Substitutions in a minibinder against a CheX-like domain

A proline sits in a strand on the surface of the target, with a methionine beside it and a glycine following it. The target is a chemotaxis phosphatase CheX-like domain-containing protein from Actinomycetes, and the binder is a helical miniprotein of 72 residues. All structures and outcomes here come from a prediction model rather than measurement, and real binding may differ.

Target sequence: MSAPLTVVLPDAKAVKDMLTGLVGKSVGVMPGAPVTPTPTSPVSVAVYVDPSMNVNALCVLDLGASAYTGAALALLPPGGAQDAVEEDGELTSMLTEALHEVVNVLSALFNVPGAPHSKLYKLYAPGDDLPGDIAGSLADFNRLDLAIDVPGYGKGGLSLVIPSRA

Starting binder sequence: SEEELKKIYEEIAEMMKKFIDYLLEKGMISESERNSLIRHVDSIDVSDPAVLFGFEVILVLIVDAVIYNASQ

Predicted starting complex, target first:
Amino acid sequence: MSAPLTVVLPDAKAVKDMLTGLVGKSVGVMPGAPVTPTPTSPVSVAVYVDPSMNVNALCVLDLGASAYTGAALALLPPGGAQDAVEEDGELTSMLTEALHEVVNVLSALFNVPGAPHSKLYKLYAPGDDLPGDIAGSLADFNRLDLAIDVPGYGKGGLSLVIPSRA
Amino acid sequence: SEEELKKIYEEIAEMMKKFIDYLLEKGMISESERNSLIRHVDSIDVSDPAVLFGFEVILVLIVDAVIYNASQ
């Protein structure tokens, strides 16, 4: 009867406009390296699901993107966010809560005509264990990989991934 | 001039897309990799001061895709 719903990646301009709206200043967005976890480079993973709890999409952020978008949204001092990235290697609880709000709002990037509804299911903070199916999806080729520049804070990587087996 | 540089960068982006399609034609990358690489070229803002960094990243992504397929 009706056409099947399809999850669609936003374009880079949509990501830029959304992040700019969140931060209140123009966020730089260009192609970037795929964001993947390594033992020395932990990442945040936001998981978006449909109403049936099927995974629609992932947003993967390195430590810089995690700290700087969160800090900018919450109007936290840049120095504390920069220390978290450059010295501590982990997010504070305050930065984690701010990031949760960032990735919650970013769900709207997937809520376009013809797509299944997406909502934030869970944010895995840097260093959290990822379920095996989520971890395996981080290598999927249906992705958009961006380098972002949060004015006044710093730079980071942000990847959007649509798992092919979802 | 600034306008001349933007036109040059637009031409470079088009040349990159043709090269990516050539790699697909030669079986050096998959169709899904081709689509992903084109998407990344399309994310370049030729008026952004960081435009050359964007092109450098895409070159690395192209090389990574070719190496991945050669290892299959």

The starting design covers two stretches of the target. Around the proline, P31, binder residues I44, V57 and I58 gather on the ring, while the binder's D48 and L61 rest on target M30 and P34, respectively. Along the second stretch, binder E33 and Y68 lie against target F141, and binder R39 and H40 form hydrogen bonds with target R143 and D145. Each variant is made from the best design so far, the incumbent, and compared with it.

The first variant combines S32→A and R39→E in the binder's second helix, and its predicted affinity is far lower. S32 only grazes target F141, but R39 lies against target L9 and L144 and hydrogen-bonds to the backbone of R143. The model cannot place the variant with confidence. Glutamate cannot donate that hydrogen bond, which makes it the likelier cause, although the two substitutions are not separated here.

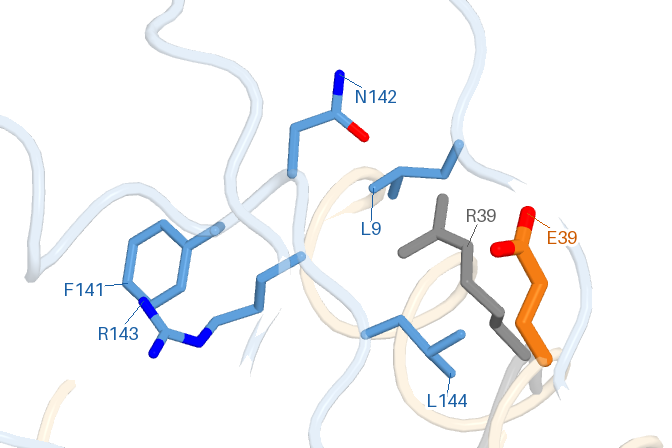
R39→E laid onto the earlier pose, with the old side chain in gray, the new one in orange, and target residues including L9, R143 and L144 in blue. Each close-up shows one of several predicted models, with close polar atoms joined by dashes; the discussion ignores those that don't recur across predictions.

With V57→Y in the third helix, the modelled interface deteriorates sharply. Valine fits against target P31 and G32, whereas the tyrosine variant has no reliable pose. A helix lying this close to the target backbone probably has little room for an aromatic ring.

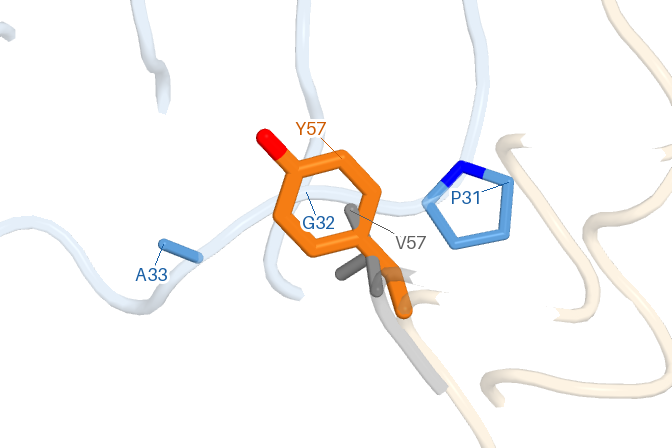
V57→Y beside target P31, G32 and A33.

G54→Y, one turn earlier in that helix, is far inferior by the score. The glycine lightly touches target M30 and P31, and with tyrosine there the binder no longer docks convincingly. The absence of a side chain may be what lets the helix approach the strand.

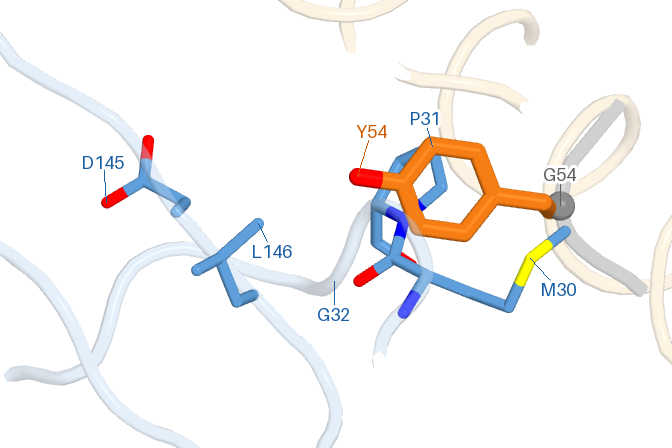
G54→Y overlaid on the earlier pose, near target M30, P31 and G32.

The variant with I44→L, in the loop after the second helix, is expected to be a much weaker binder. Isoleucine presses against target P31, and leucine leaves the binding mode uncertain. The two are equal in size and similarly hydrophobic, so the position of the branch appears to matter, either for the fit to the proline or for the shape of the loop.

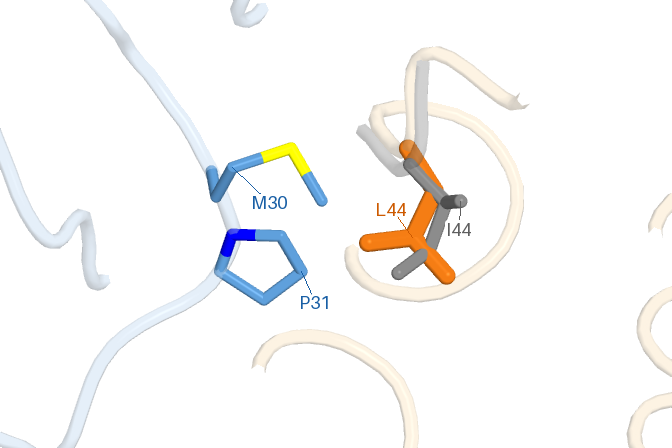
I44→L superimposed on the earlier pose, with target M30 and P31.

E33→Q in the second helix improves the modelled interface. Glutamine lies against target F141 just as glutamate does, and binder H40 gains a contact with target R143. A neutral amide plausibly suits an aromatic neighbour better than a carboxylate, which is costly to shield from water. This variant becomes the incumbent.

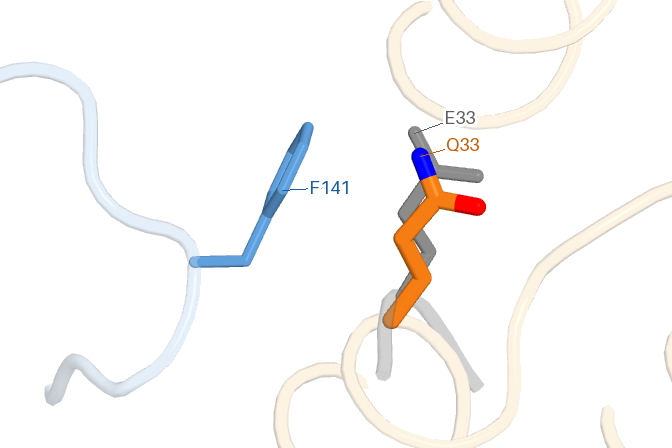
E33→Q next to target F141.

With R39→V, predicted affinity is much lower. In the incumbent, the arginine touches target L9 and L144 and hydrogen-bonds to both N142 and the backbone of R143. Valine has neither the reach nor the donor groups to do this, which may be why no dependable complex emerges.

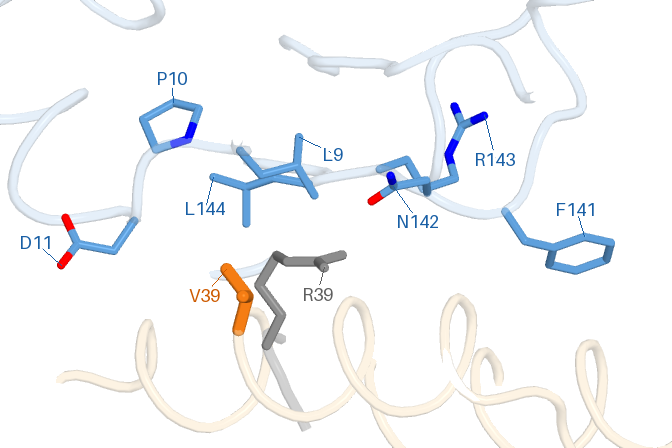
R39→V among target L9, N142, R143 and L144.

V51→Y, at the start of the third helix, is expected to give a weaker binder. Valine just brushes target M30, and tyrosine, despite its size, makes no lasting contact with the target. Binder D48 also loses its contact with target M30, and binder H40 no longer rests on target R143. The ring may shift the neighbouring loop while adding nothing of its own to the interface.

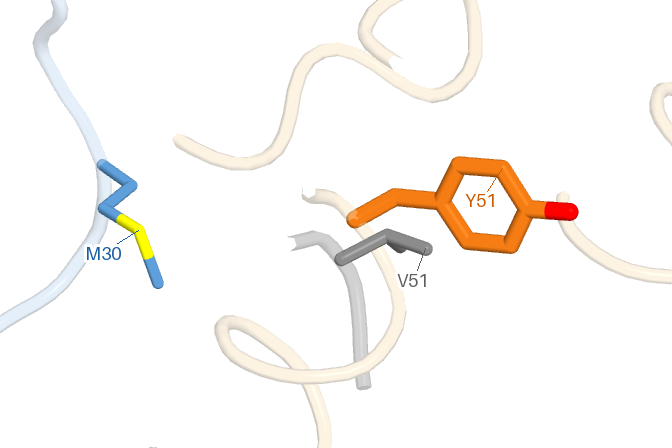
V51→Y near target M30.

H40→D, in the second helix, makes the modelled interface deteriorate severely. Histidine lies along target R143, L144 and D145 and hydrogen-bonds to both the side chain and the backbone of D145. The aspartate variant cannot be placed reliably, perhaps because it brings one negative charge up against another.

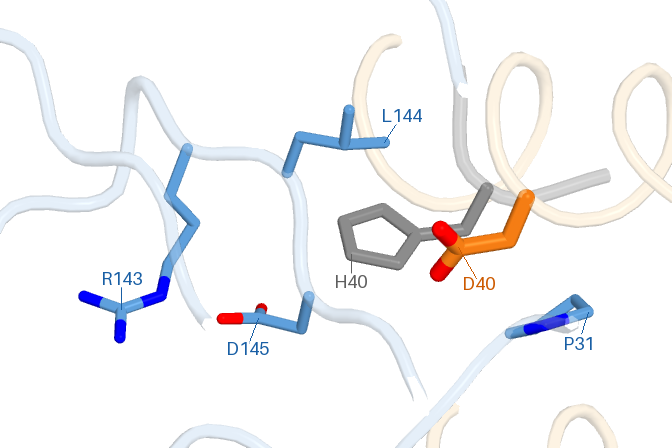
H40→D with target P31, R143, L144 and D145.

H40→Y is far inferior by the score. Tyrosine keeps a ring at this position, yet the histidine's contacts with target R143 through D145 give way to an uncertain pose. The longer side chain may simply not fit.

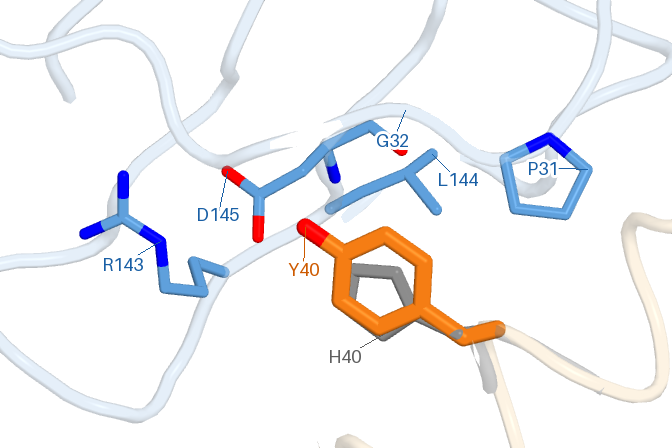
H40→Y laid onto the earlier pose, near target P31, R143, L144 and D145.

With H40→S, predicted affinity is far higher. Serine gives up the histidine's hydrogen bonds and only brushes target P31. Elsewhere, binder D45 gains a salt bridge to target K16, while binder S36 loses its hydrogen bond to the target F141 backbone, and binder R39 and L61 lose contact with target L144 and P34. These contacts alone do not explain so large a gain. Taken with the aspartate and tyrosine results, it suggests that a small, uncharged residue lets the binder settle more comfortably. S40 joins Q33 in the incumbent.

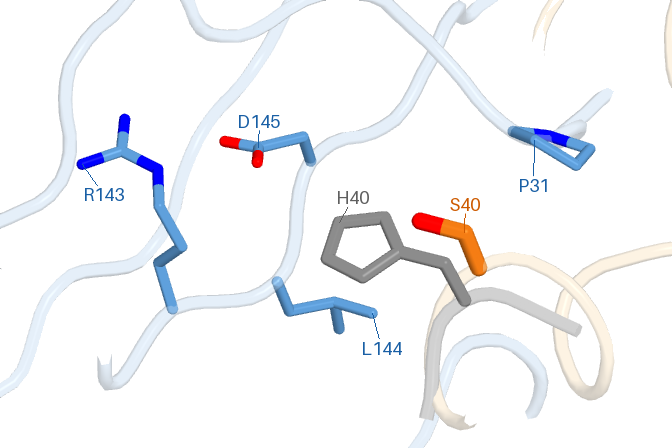
H40→S beside target P31, R143, L144 and D145.

R39→S is expected to give a much weaker binder. The arginine still reaches target L9, N142 and the R143 backbone in the new incumbent, and without it the model finds no convincing arrangement. Serine can form hydrogen bonds, but is probably too short to make these.

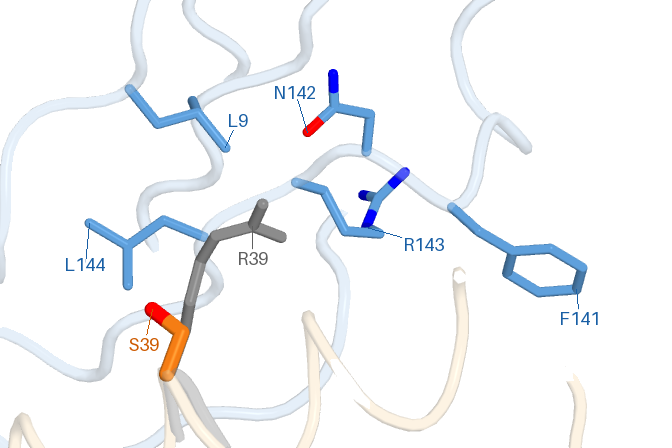
R39→S overlaid on the earlier pose, with target L9, N142 and R143.

Pairing R39→M with V51→M is far inferior by the score. Methionine at 39 rests against target L9 and L144 but makes neither of the arginine's hydrogen bonds, and methionine at 51 loses valine's light touch on target M30. The salt bridge from binder D45 to target K16 disappears, as does the contact of binder D48 with M30. Hydrophobic packing at 39 seems insufficient, though either substitution could contribute.

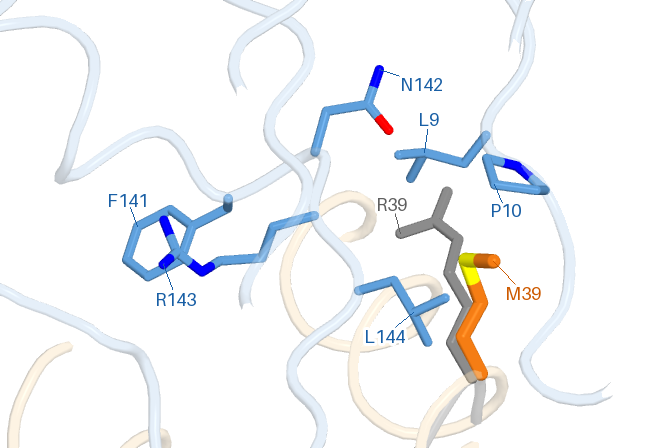
R39→M among target L9, N142, R143 and L144.

With S43→A in the second helix and A50→D in the following loop, the modelled interface improves. Alanine keeps serine's contact with target P31. At 50, a glancing contact with target M30 is replaced by a salt bridge to target K155, and binder L61 returns to target P34. A methyl group suits the nonpolar proline ring and an acid suits the lysine, so neither can take sole credit. Both are carried forward.

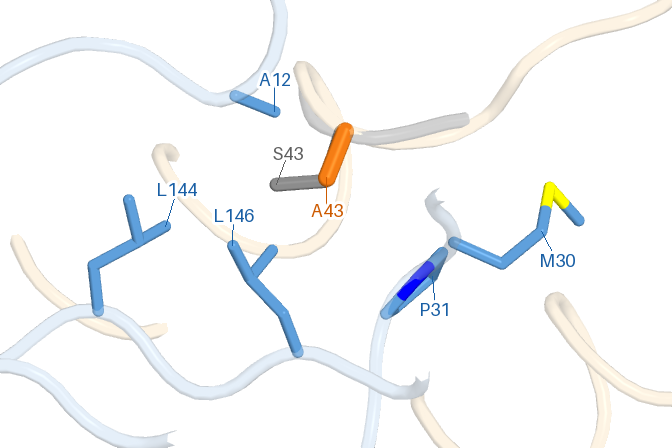
S43→A near target A12, M30, P31 and L146.

G54→Y, now made on this incumbent, lowers predicted affinity. This time the complex holds together, and tyrosine packs against target M30 and P31, which glycine hardly reaches. However, binder D50 loses its salt bridge to target K155, and binder L61 leaves target P34. The ring appears to make its own contacts by displacing others.

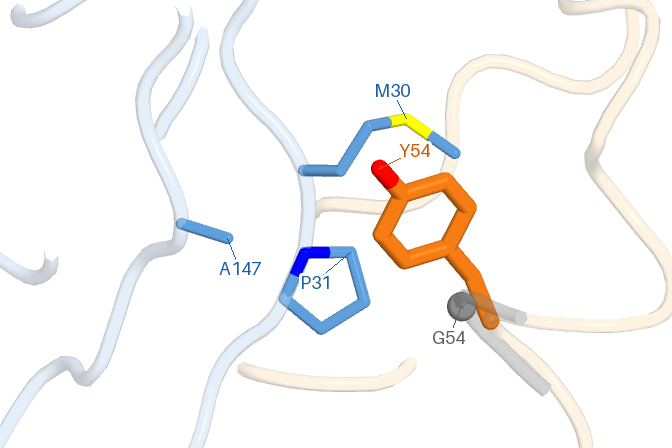
G54→Y with target M30, P31 and A147.

With I44→E, the modelled interface deteriorates greatly. Isoleucine packs against target P31, whereas the glutamate variant has no dependable pose at all. A carboxylate is a poor partner for a proline ring, and alongside the leucine result this suggests a need for both nonpolar character and a particular shape.

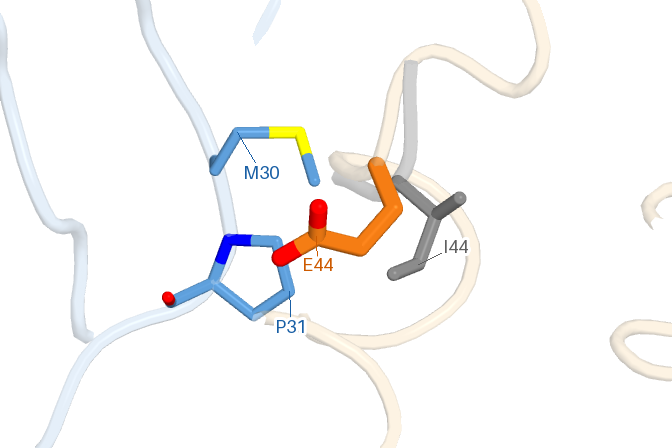
I44→E superimposed on the earlier pose, beside target M30 and P31.

The variant with F53→E and L61→N, both in the third helix, is expected to be a stronger binder. Position 53 makes no lasting contact with the target before or after. At 61, leucine's packing against target P34 is exchanged for a hydrogen bond to the backbone of target G32. That bond is the visible change at the interface, but an indirect contribution from the glutamate cannot be excluded. Both substitutions enter the incumbent.

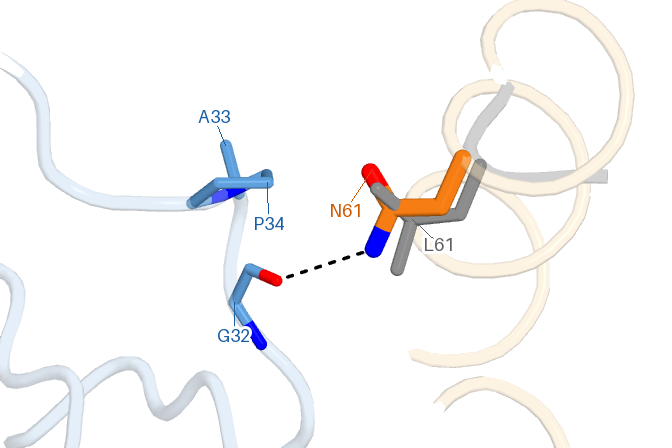
L61→N alongside target G32, A33 and P34.

D48→L in the loop leaves predicted affinity essentially unchanged. Either side chain rests on target M30. Binder D45 regains the salt bridge to target K16, which the incumbent by now lacks, while binder D50 loses its own to target K155, so the changes may cancel. The incumbent keeps D48.

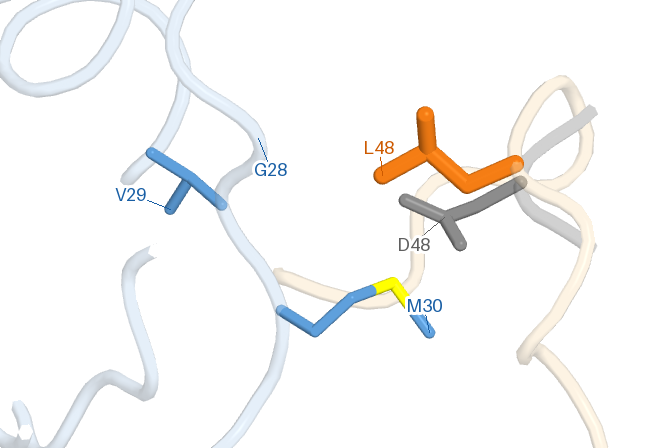
D48→L near target G28, V29 and M30.

Combining A43→R with Y68→F gives a far lower predicted affinity. In the incumbent, A43 sits against target P31 and Y68 against target F141, but the variant cannot be docked with confidence. Crowding by arginine seems a likelier cause than the loss of a hydroxyl, although neither is tested alone.

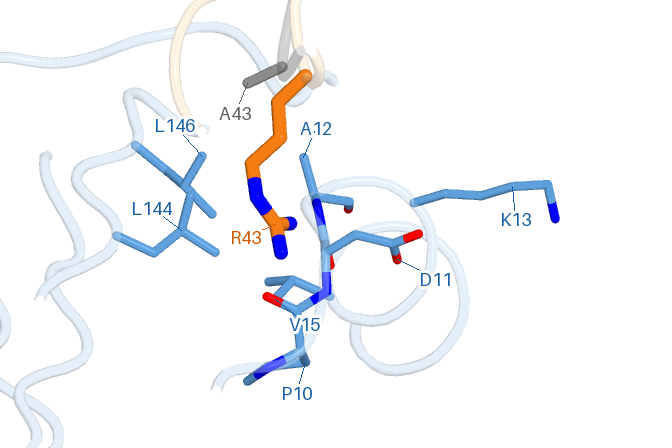
A43→R laid onto the earlier pose, with target residues including A12, K13, L144 and L146.

The best design overall carries E33→Q, H40→S, S43→A, A50→D, F53→E and L61→N. It is far superior to the start by the score, and its interface is predicted with confidence.

Final binder sequence: SEEELKKIYEEIAEMMKKFIDYLLEKGMISESQRNSLIRSVDAIDVSDPDVLEGFEVILVNIVDAVIYNASQ

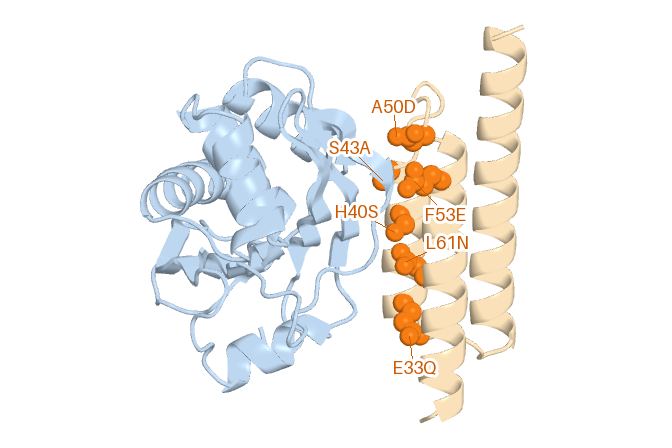
The final complex, with the target in pale blue, the binder in pale orange, and side chains that differ from the start as orange spheres.

The predictions favor a binder that fits closely around target P31 and G32 with compact nonpolar side chains: A43, I44, V57 and I58, with glycine at 54. On the other stretch, they favor arginine at binder position 39, long enough to touch target L9 while hydrogen-bonding to N142 and the R143 backbone. Beside it, a small neutral serine does best at 40, and binder S36 adds another hydrogen bond to that backbone. Target F141 is covered by binder Y68 and by a neutral glutamine at 33.

Toward the edges, the favored design has an acid at binder position 50 for target K155 and an amide at 61 for the target G32 backbone, though each arrives with a second substitution. Binder position 48 accepts either aspartate or leucine against target M30. The predictions argue against replacing the binder's R39 or I44, putting an acid at 40, or introducing tyrosine at 40, 51, 54 or 57.